The starting design was a helical minibinder of 90 residues, modelled against a Post-SET domain-containing protein from unclassified Cyanobacteriota.

Target sequence: MSNRYYEGMFPPFDGEPLKTDIALVHLDTHGQGMAANRRFEPGELVFKFAGERVDIINLYTLEHPDGYHIYDPVVMGKILHNCEPNMVCDMRAQTFHATRAIEKDELLTMDYCTTETVLSRSFECQCGSLRCKGVIVGKDTQPVLSVTGVVGAR

Starting design: MLKLYERAQARFLEFIGKMSPEDLKEFFKTLRKIYREYLEGKIDFEEFAELLRKEFRKILGGEVDKLSDREIVFMFFLAEDKFNELFDRR

Co-folded model of the target and the binder:
């Protein structure tokens, strides 16, 4: 009964994803995401992630500023997009910090446009934000009409 | 110099690409149940990998016995990625 998401996959490290901090959730017939399992304060570290450096882009990679990608299908790769997210990702530090207070059971989100030059698959965002960017393609995404719903794509 | 794992991935993707939508959904439902039991602490990592290996052996045969437990677990994540690609993960 491990509290670690990475048990068996990566050695233990400080700040790693813990089941007491975050939970894997199912968001409709097809989607998965991560939700807070406790309250986080603005600026608080939500988790530090591990992964493998890879040369490919898929649903479970995020782009490092030096041009390579980090692959983590366990936790990082499950973080969904929102155009007004509650977390910010730092790919050098491999961290997610809360941008505002996050309540227990709240969906954990990032803005993929802040890390990804080009997504492996663009998608029509359904986050429902008033500032929704519409079709998400990466750093060149342009605002369009508002959309609704929850997005599981990367 | 691609390793055994990369060849297993290619064969796996070929097999699941030929499965009917109904069969693929049932296969993935089985894998998700195993993963859920691992996440809930009902089975440990070695049991998780062994149950997955049993399911993958039905498709890929004995070649899966040459893969490490970690490689088998990451094969599950490949299945998850492919399922999401086919069935639209909104």
């Amino acid at each position: 009964m491990s509290n670690r998401y990475y048990e068996g996959m990566f050695p233990p490290f400080d700040g790693e994803p813990l089941k007491t901090d975050i939970a894997l959730v199912h968001l409709d017939t097809h989607g998965q995401g991560m939700a807070a399992n406790r309250r986080f304060e603005p600026g608080e570290l939500v988790f530090k992630f591990a992964g493998e450096r890879v040369d490919i882009i898929n649903l479970y990679t995020l782009e490092h500023p030096d041009g390579y990608h980090i692959y983590d299908p366990v936790v990082m790769g499950k973080i969904l997009h929102n155009c007004e997210p509650n977390m910010v990702c730092d790919m050098r530090a491999q961290t997610f910090h809360a941008t505002r207070a996050i309540e227990k059971d709240e969906l954990l989100t990032m803005d993929y446009c802040t890390t990804e030059t080009v997504l492996s698959r663009s998608f029509e965002c359904q986050c429902g934000s008033l500032r929704c960017k519409g079709v998400i393609v990466g750093k060149d995404t342009q605002p369009v009409l508002s959309v609704t719903g929850v997005v599981g794509a990367r | 110099m691609l390793k055994l794992y990369e060849r297993a991935q290619a064969r796996f993707l070929e097999f699941i690409g030929k499965m009917s939508p109904e069969d693929l959904k049932e296969f993935f439902k089985t894998l998700r149940k195993i993963y859920r039991e691992y996440l809930e602490g009902k089975i440990d990592f070695e049991e998780f990998a062994e149950l997955l290996r049993k399911e993958f052996r039905k498709i890929l045969g004995g070649e899966v016995d040459k893969l490490s437990d970690r490689e088998i677990v990451f094969m599950f994540f490949l299945a998850e990625d492919k399922f999401n690609e086919l069935f639209d993960r909104r």

All structures and binding effects described here were computed, not measured.

The binder rested mainly on its fifth helix. There, R70 formed a salt bridge with target E52, while V73, F74 and F77 covered a hydrophobic patch made of target M9, Y71, P73 and V74. Further along, binder E80 paired with target K78 and hydrogen-bonded to target Q32 and Y60. Helices 2 and 3 added contacts near the target's N-terminus. Each round altered the best design so far, called the parent.

## Round 1: R70K + R89Y

Besides its salt bridge, binder R70 hydrogen-bonded to the backbone of target M9, while R89, late in helix 5, only grazed target H30, G31, L59 and R121. The pair was expected to enhance affinity and was kept. K70 retained the backbone bond but lost the salt bridge. Y89 lay against target H30 and bonded through its backbone to R121. Removing a positive charge near that arginine may have helped, though neither substitution was tested alone.

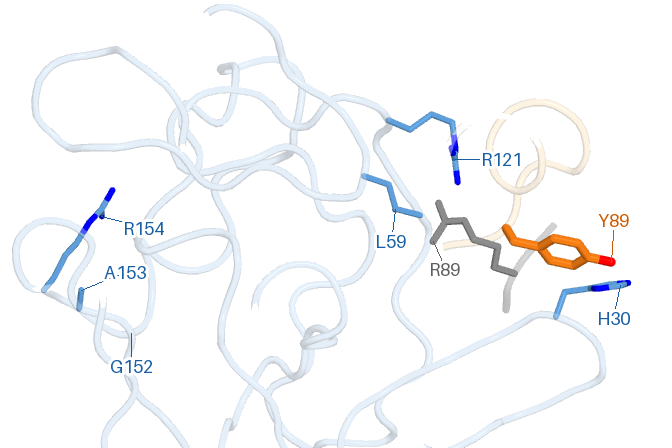
R89Y, with the old side chain gray, the new one orange, and target residues including H30, L59 and R121 blue. In every panel, a dashed line is a polar contact in that particular model; only those that persist from model to model count as bonds in the text.

## Round 2: D81E

In helix 5, D81 rested against target N58 and Y60. Lengthening it was expected to enhance affinity, and E81 joined the parent. It kept both contacts and added a hydrogen bond to N58, probably because the extra methylene brought the carboxylate within reach.

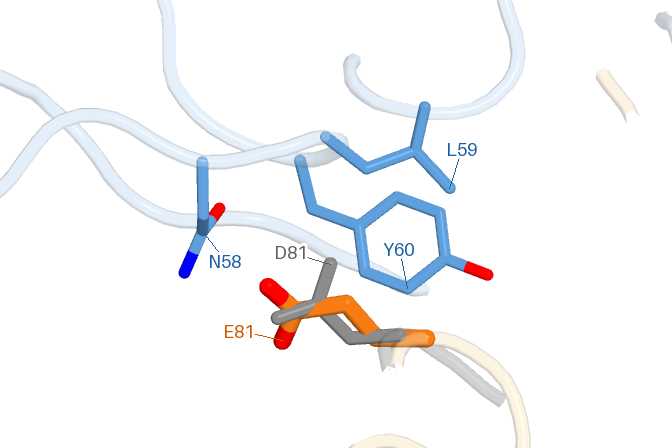
D81E beside target N58, L59 and Y60.

## Round 3: R36M + F74I + N84F

R36 in helix 2 skimmed target H26. In helix 5, F74 contacted target M9, F10, Y71 and P73, and N84 lay loosely near target Q32, L59, Y60 and R121. Together the substitutions were expected to enhance affinity, and all were carried forward.

M36 settled against target H26 and F84 against target Q32 and L59, while the smaller I74 retained target M9 and Y71. Binder Y5 also gained contacts with target E52, V54 and I56. Replacing loose polar contacts with nonpolar packing plausibly outweighed the surface lost at position 74.

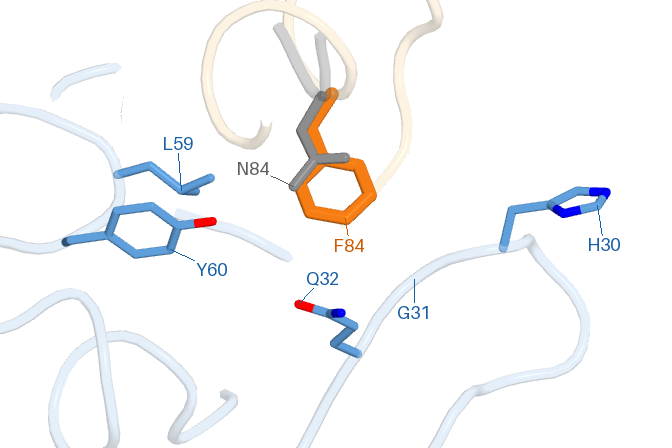
N84F among target H30, G31, Q32, L59 and Y60.

## Round 4: F45W + E81R + F84E

F45 in helix 3 covered target E7, G8 and M9, E81 engaged target N58 and L59, and F84 met target Q32 and L59. This variant was expected to reduce affinity greatly and was dropped. It could not be placed reliably on the target, so its contacts were unknown. A bulkier ring, a reversed charge and a carboxylate beside leucine were all possible causes.

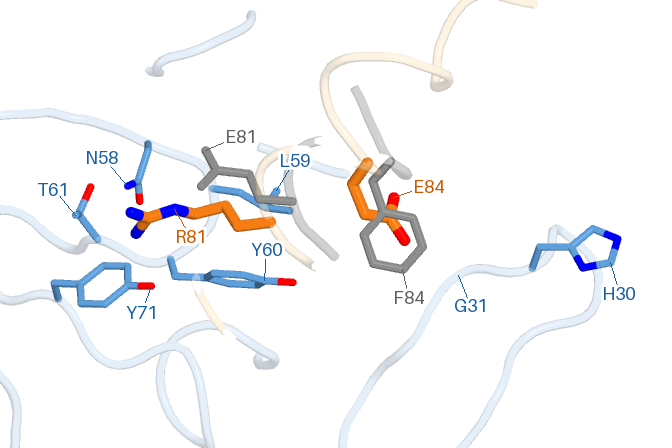
E81R + F84E laid onto the parent's pose, near target H30, N58, L59 and Y60.

## Round 5: R90Y

The binder's terminal R90 touched target L59 and hydrogen-bonded to the backbone of target G77. Affinity was expected to stay about the same, so the parent stood. Y90 merely brushed target R121, suggesting that the arginine's contacts had contributed little.

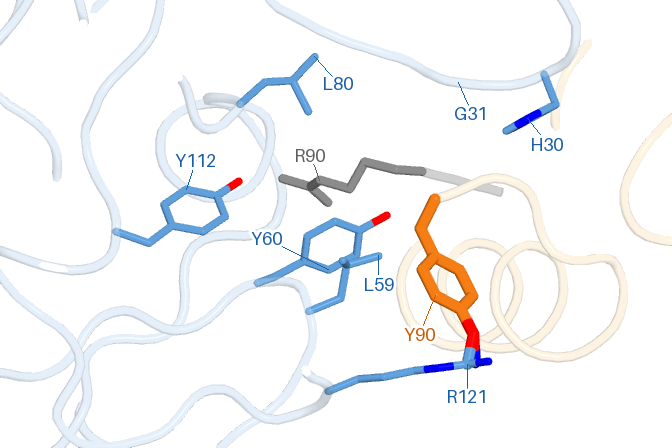
R90Y with target L59, Y60, Y112 and R121.

## Round 6: Y38V

In the parent, Y38 of helix 2 made only glancing contact with target E7 and K19. No real change in affinity was expected from valine, and it was not adopted. V38 bonded to target K19 through its backbone, an interaction that needs no particular side chain.

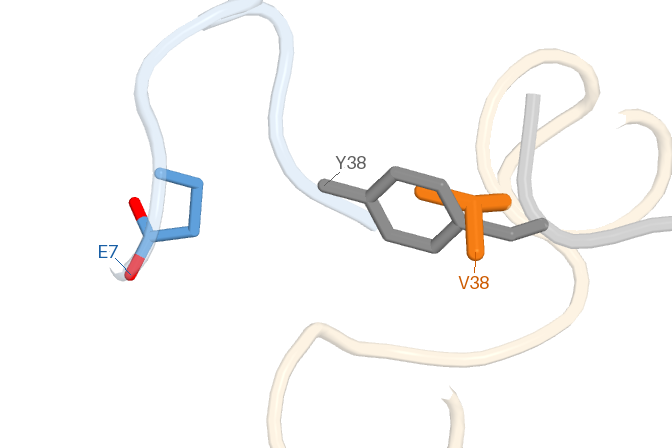
Y38V next to target E7.

## Round 7: E40K + F77M

E40 in helix 2 scarcely reached target M1, whereas F77 sat on target P73 and V74. The pair was expected to reduce affinity sharply and was discarded. K40 had no lasting contact, and M77 kept the same partners as F77, so the contacts did not explain the loss. A flat ring may suit the proline better than a flexible chain, but the charge reversal could also have mattered.

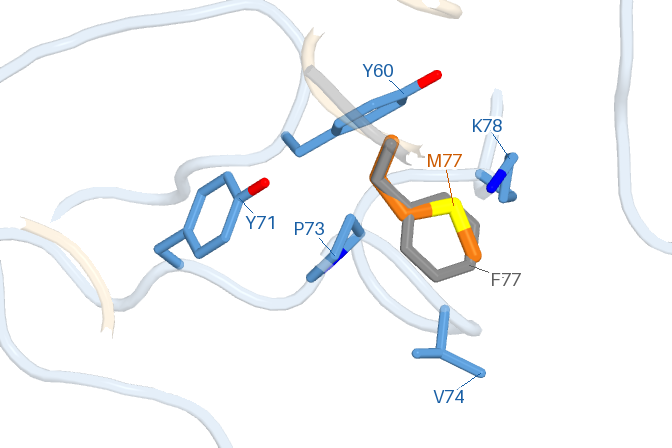
F77M with target Y60, Y71, P73, V74 and K78.

## Round 8: F28Y + V73I + D88L

Neither F28 in helix 2 nor D88 in helix 5 touched the target consistently, while V73 leaned on target M9. Expected to enhance affinity, this combination became the parent.

Y28 grazed target Q32, I73 stayed on target M9, and L88 reached target H30. Binder Y89 gained a bond to the H30 backbone and contact with target L59, and binder L39 met the target's Y5. Closer packing along helix 5 may have helped, but no single substitution could be credited.

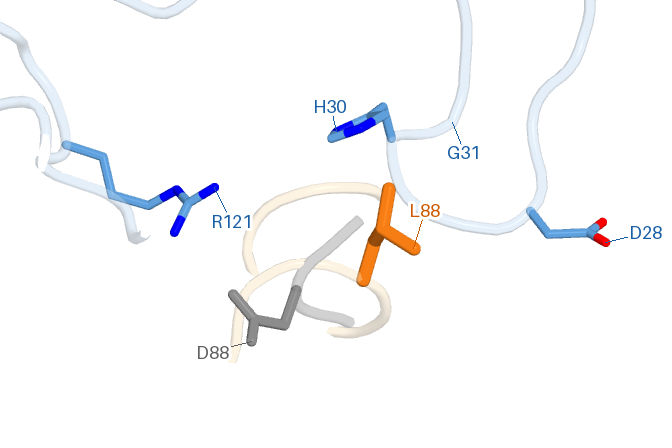
D88L near target D28, H30, G31 and R121.

## Round 9: E14P + R32M

E14 in helix 1 had no stable target contact, and R32 in helix 2 just reached target H26. The substitutions were expected to leave affinity much as it was and were not kept. P14 stayed off the target and M32 only skimmed target H26 and Q32, consistent with both positions being peripheral.

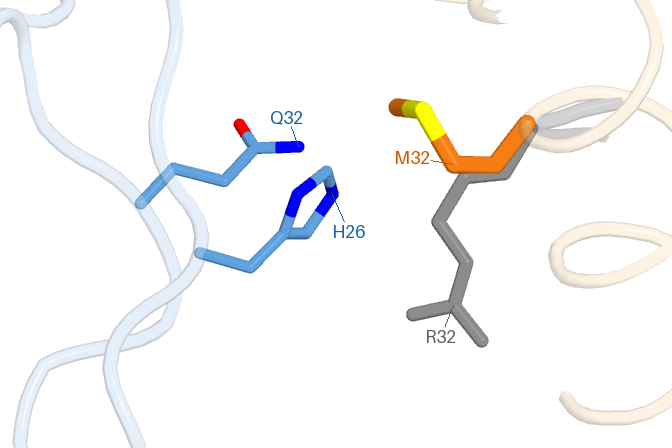
R32M beside target H26 and Q32.

## Round 10: K3S + A49M + L88G

Near the binder's N-terminus, K3 brushed target E52 and R53. A49 in helix 3 had no regular target partner, and L88 rested on target H30. Expected affinity hardly moved, and the parent remained. None of the new residues held a target contact, although binder K70 gained a salt bridge with target E52. Either the leucine's packing was dispensable or gains elsewhere offset its loss.

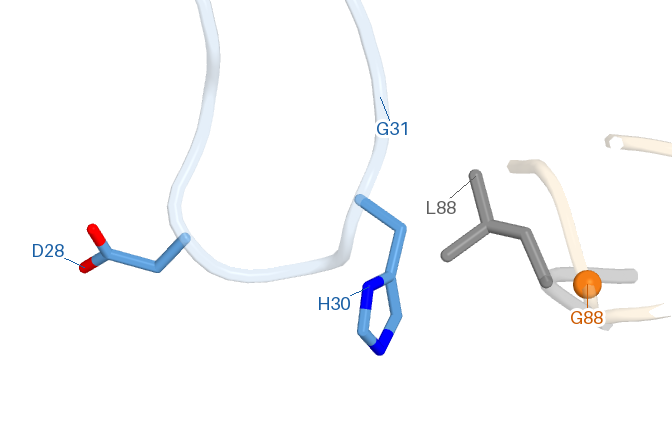
L88G with target D28, H30 and G31.

## Round 11: Y28K + L78Y + R90H

Binder Y28, L78 in helix 5, and R90 lightly touched target Q32, Y71 and R121, respectively. Replacing them was expected to reduce affinity severely, so the parent was retained. K28 grazed target H30, and the other two made no persistent contact. The binder shifted, and its L4 and Y5 lost their backbone bonds to target E52. The old residues may have supported the pose indirectly.

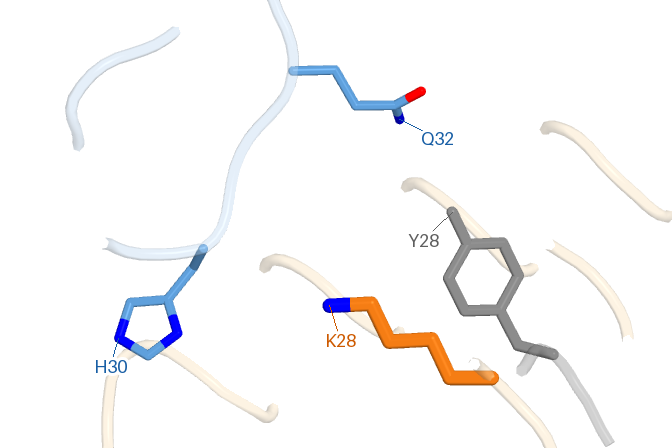
Y28K near target H30 and Q32.

## Round 12: K70F + L88R + Y89D

K70 bonded to the backbone of target M9, L88 lay on target H30, and Y89 engaged target H30, L59 and R121. The set was expected to reduce affinity and was rejected. F70 could not donate the hydrogen bond, R88 brought a positive charge close to target R121, and D89 made only faint contact with target T29. Lost bonds, lost packing and repulsion could each have contributed.

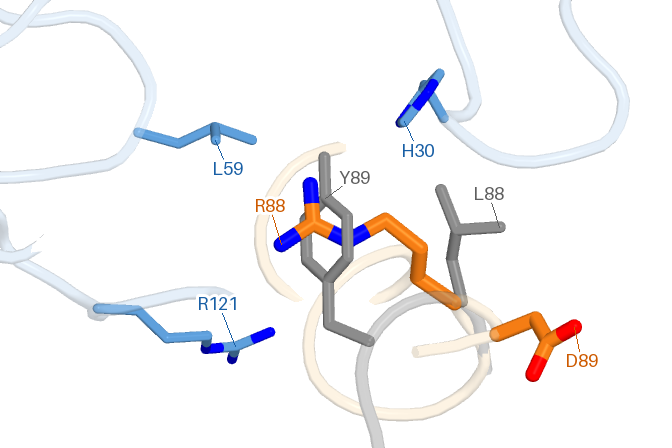
L88R + Y89D, with the parent laid onto the new pose, beside target H30, L59 and R121.

## Round 13: I74V + L78Y + F84G

I74 contacted target M9 and Y71, L78 skimmed that same tyrosine, and F84 covered target G31, Q32 and L59. A large reduction in affinity was expected, and the variant was set aside. V74 and Y78 only brushed target Y71, and G84 lost its hold on the target. Stripping nonpolar surface from helix 5 was a likely cause, though glycine can also weaken a helix, and L78Y had featured in round 11 too.

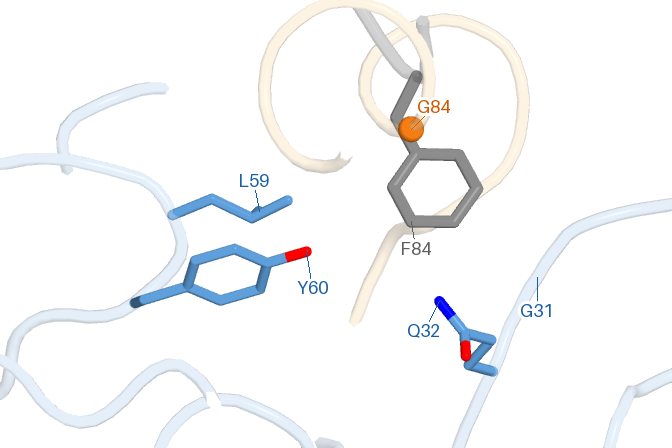
F84G with target G31, Q32, L59 and Y60.

## Round 14: G41H + D44N + E80Q

In the loop after helix 2, G41 grazed target M1 and D44 rested on it, while E80 linked target Q32, Y60 and K78. These substitutions were expected to reduce affinity and were not taken up. H41 met target M1 and K19, and N44 lost its contact. Q80 hydrogen-bonded to target Y60 and K78 but gave up the salt bridge and the Q32 bond, a plausible cost of neutralizing the carboxylate.

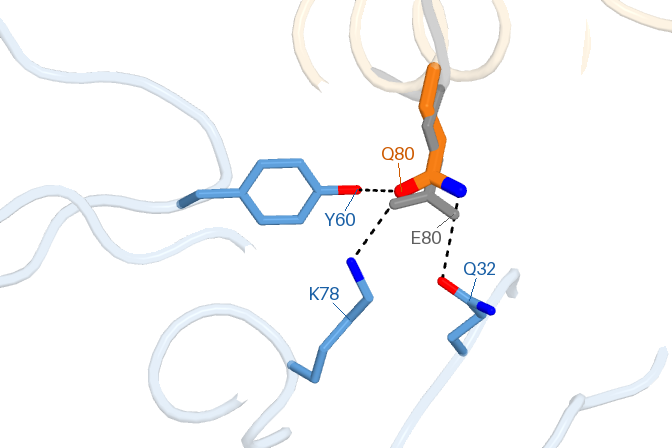
E80Q among target Q32, Y60 and K78.

## Round 15: E26K + R32M

In helix 2, E26 had no lasting target contact and R32 lightly touched target H26. With affinity expected to be essentially unchanged, the parent stayed. K26 remained off the interface, M32 lay against target H26, and binder Y28 bonded to target Q32. These added contacts apparently brought little net benefit.

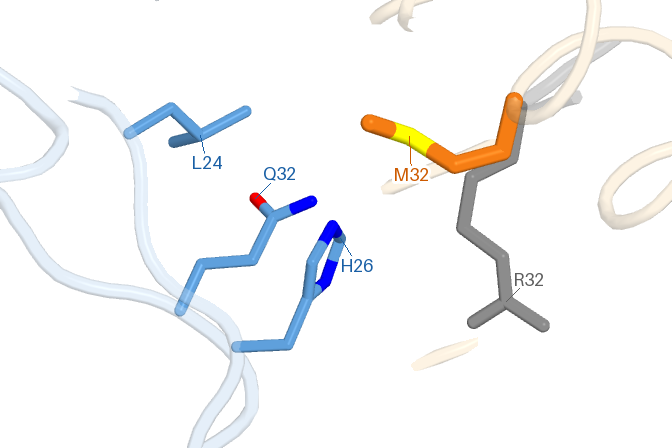
R32M with target L24, H26 and Q32.

## Round 16: Y5G + L39F + F77Q

Binder Y5 in helix 1 contacted target V54, I56 and Y71 and hydrogen-bonded to target E52 and N58. Binder L39 met the target's Y5 and L24, and F77 covered target P73 and V74. The combination was expected to reduce affinity drastically and was dropped. No dependable pose emerged. Removing two aromatic side chains probably cost much of the packing, and F39 may have added crowding.

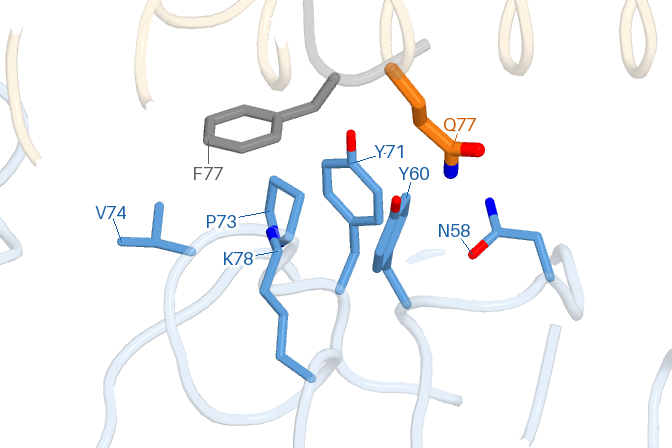
F77Q with target Y60, Y71, P73, V74 and K78.

## The final design and what the target favors

The best design came from round 8 and carried F28Y + R36M + R70K + V73I + F74I + D81E + N84F + D88L + R89Y. Together these were expected to enhance affinity greatly over the start, and the interface was modelled with confidence.

Final design: MLKLYERAQARFLEFIGKMSPEDLKEFYKTLRKIYMEYLEGKIDFEEFAELLRKEFRKILGGEVDKLSDKEIIIMFFLAEEKFFELFLYR

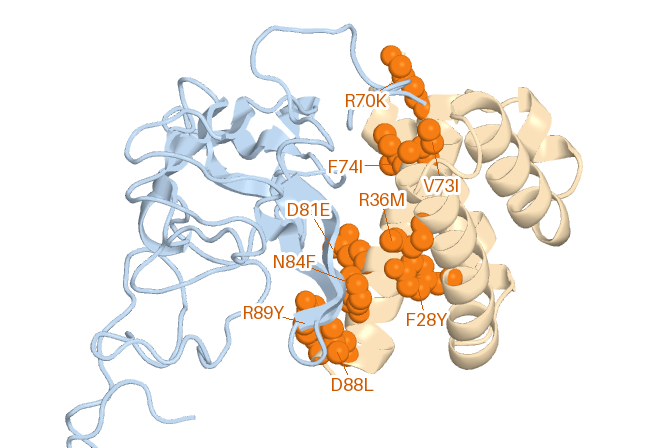
The final complex, with the target pale blue, the binder pale orange, and side chains that differ from the start as orange spheres.

The predictions favored an interface carried by helix 5, although most positions were tested only in combination. They preferred isoleucines at binder positions 73 and 74 against target M9, and aromatic rings at 77, 84 and 89, the first over target P73 and V74 and the others around target L59. Among polar groups, they favored a hydrogen-bond donor at 70, a carboxylate at 80 facing target K78, and glutamate over aspartate at 81, the only gain traced to a single substitution. Binder Y5, M36, L39 and F45 supplied flanking packing, while positions 32, 38 and 90 each tolerated a very different side chain.

The predictions disfavored variants that replaced the rings at 77, 84 or 89, neutralized position 80, reversed the charge at 81, put tyrosine at 78, or brought a positive charge next to target R121.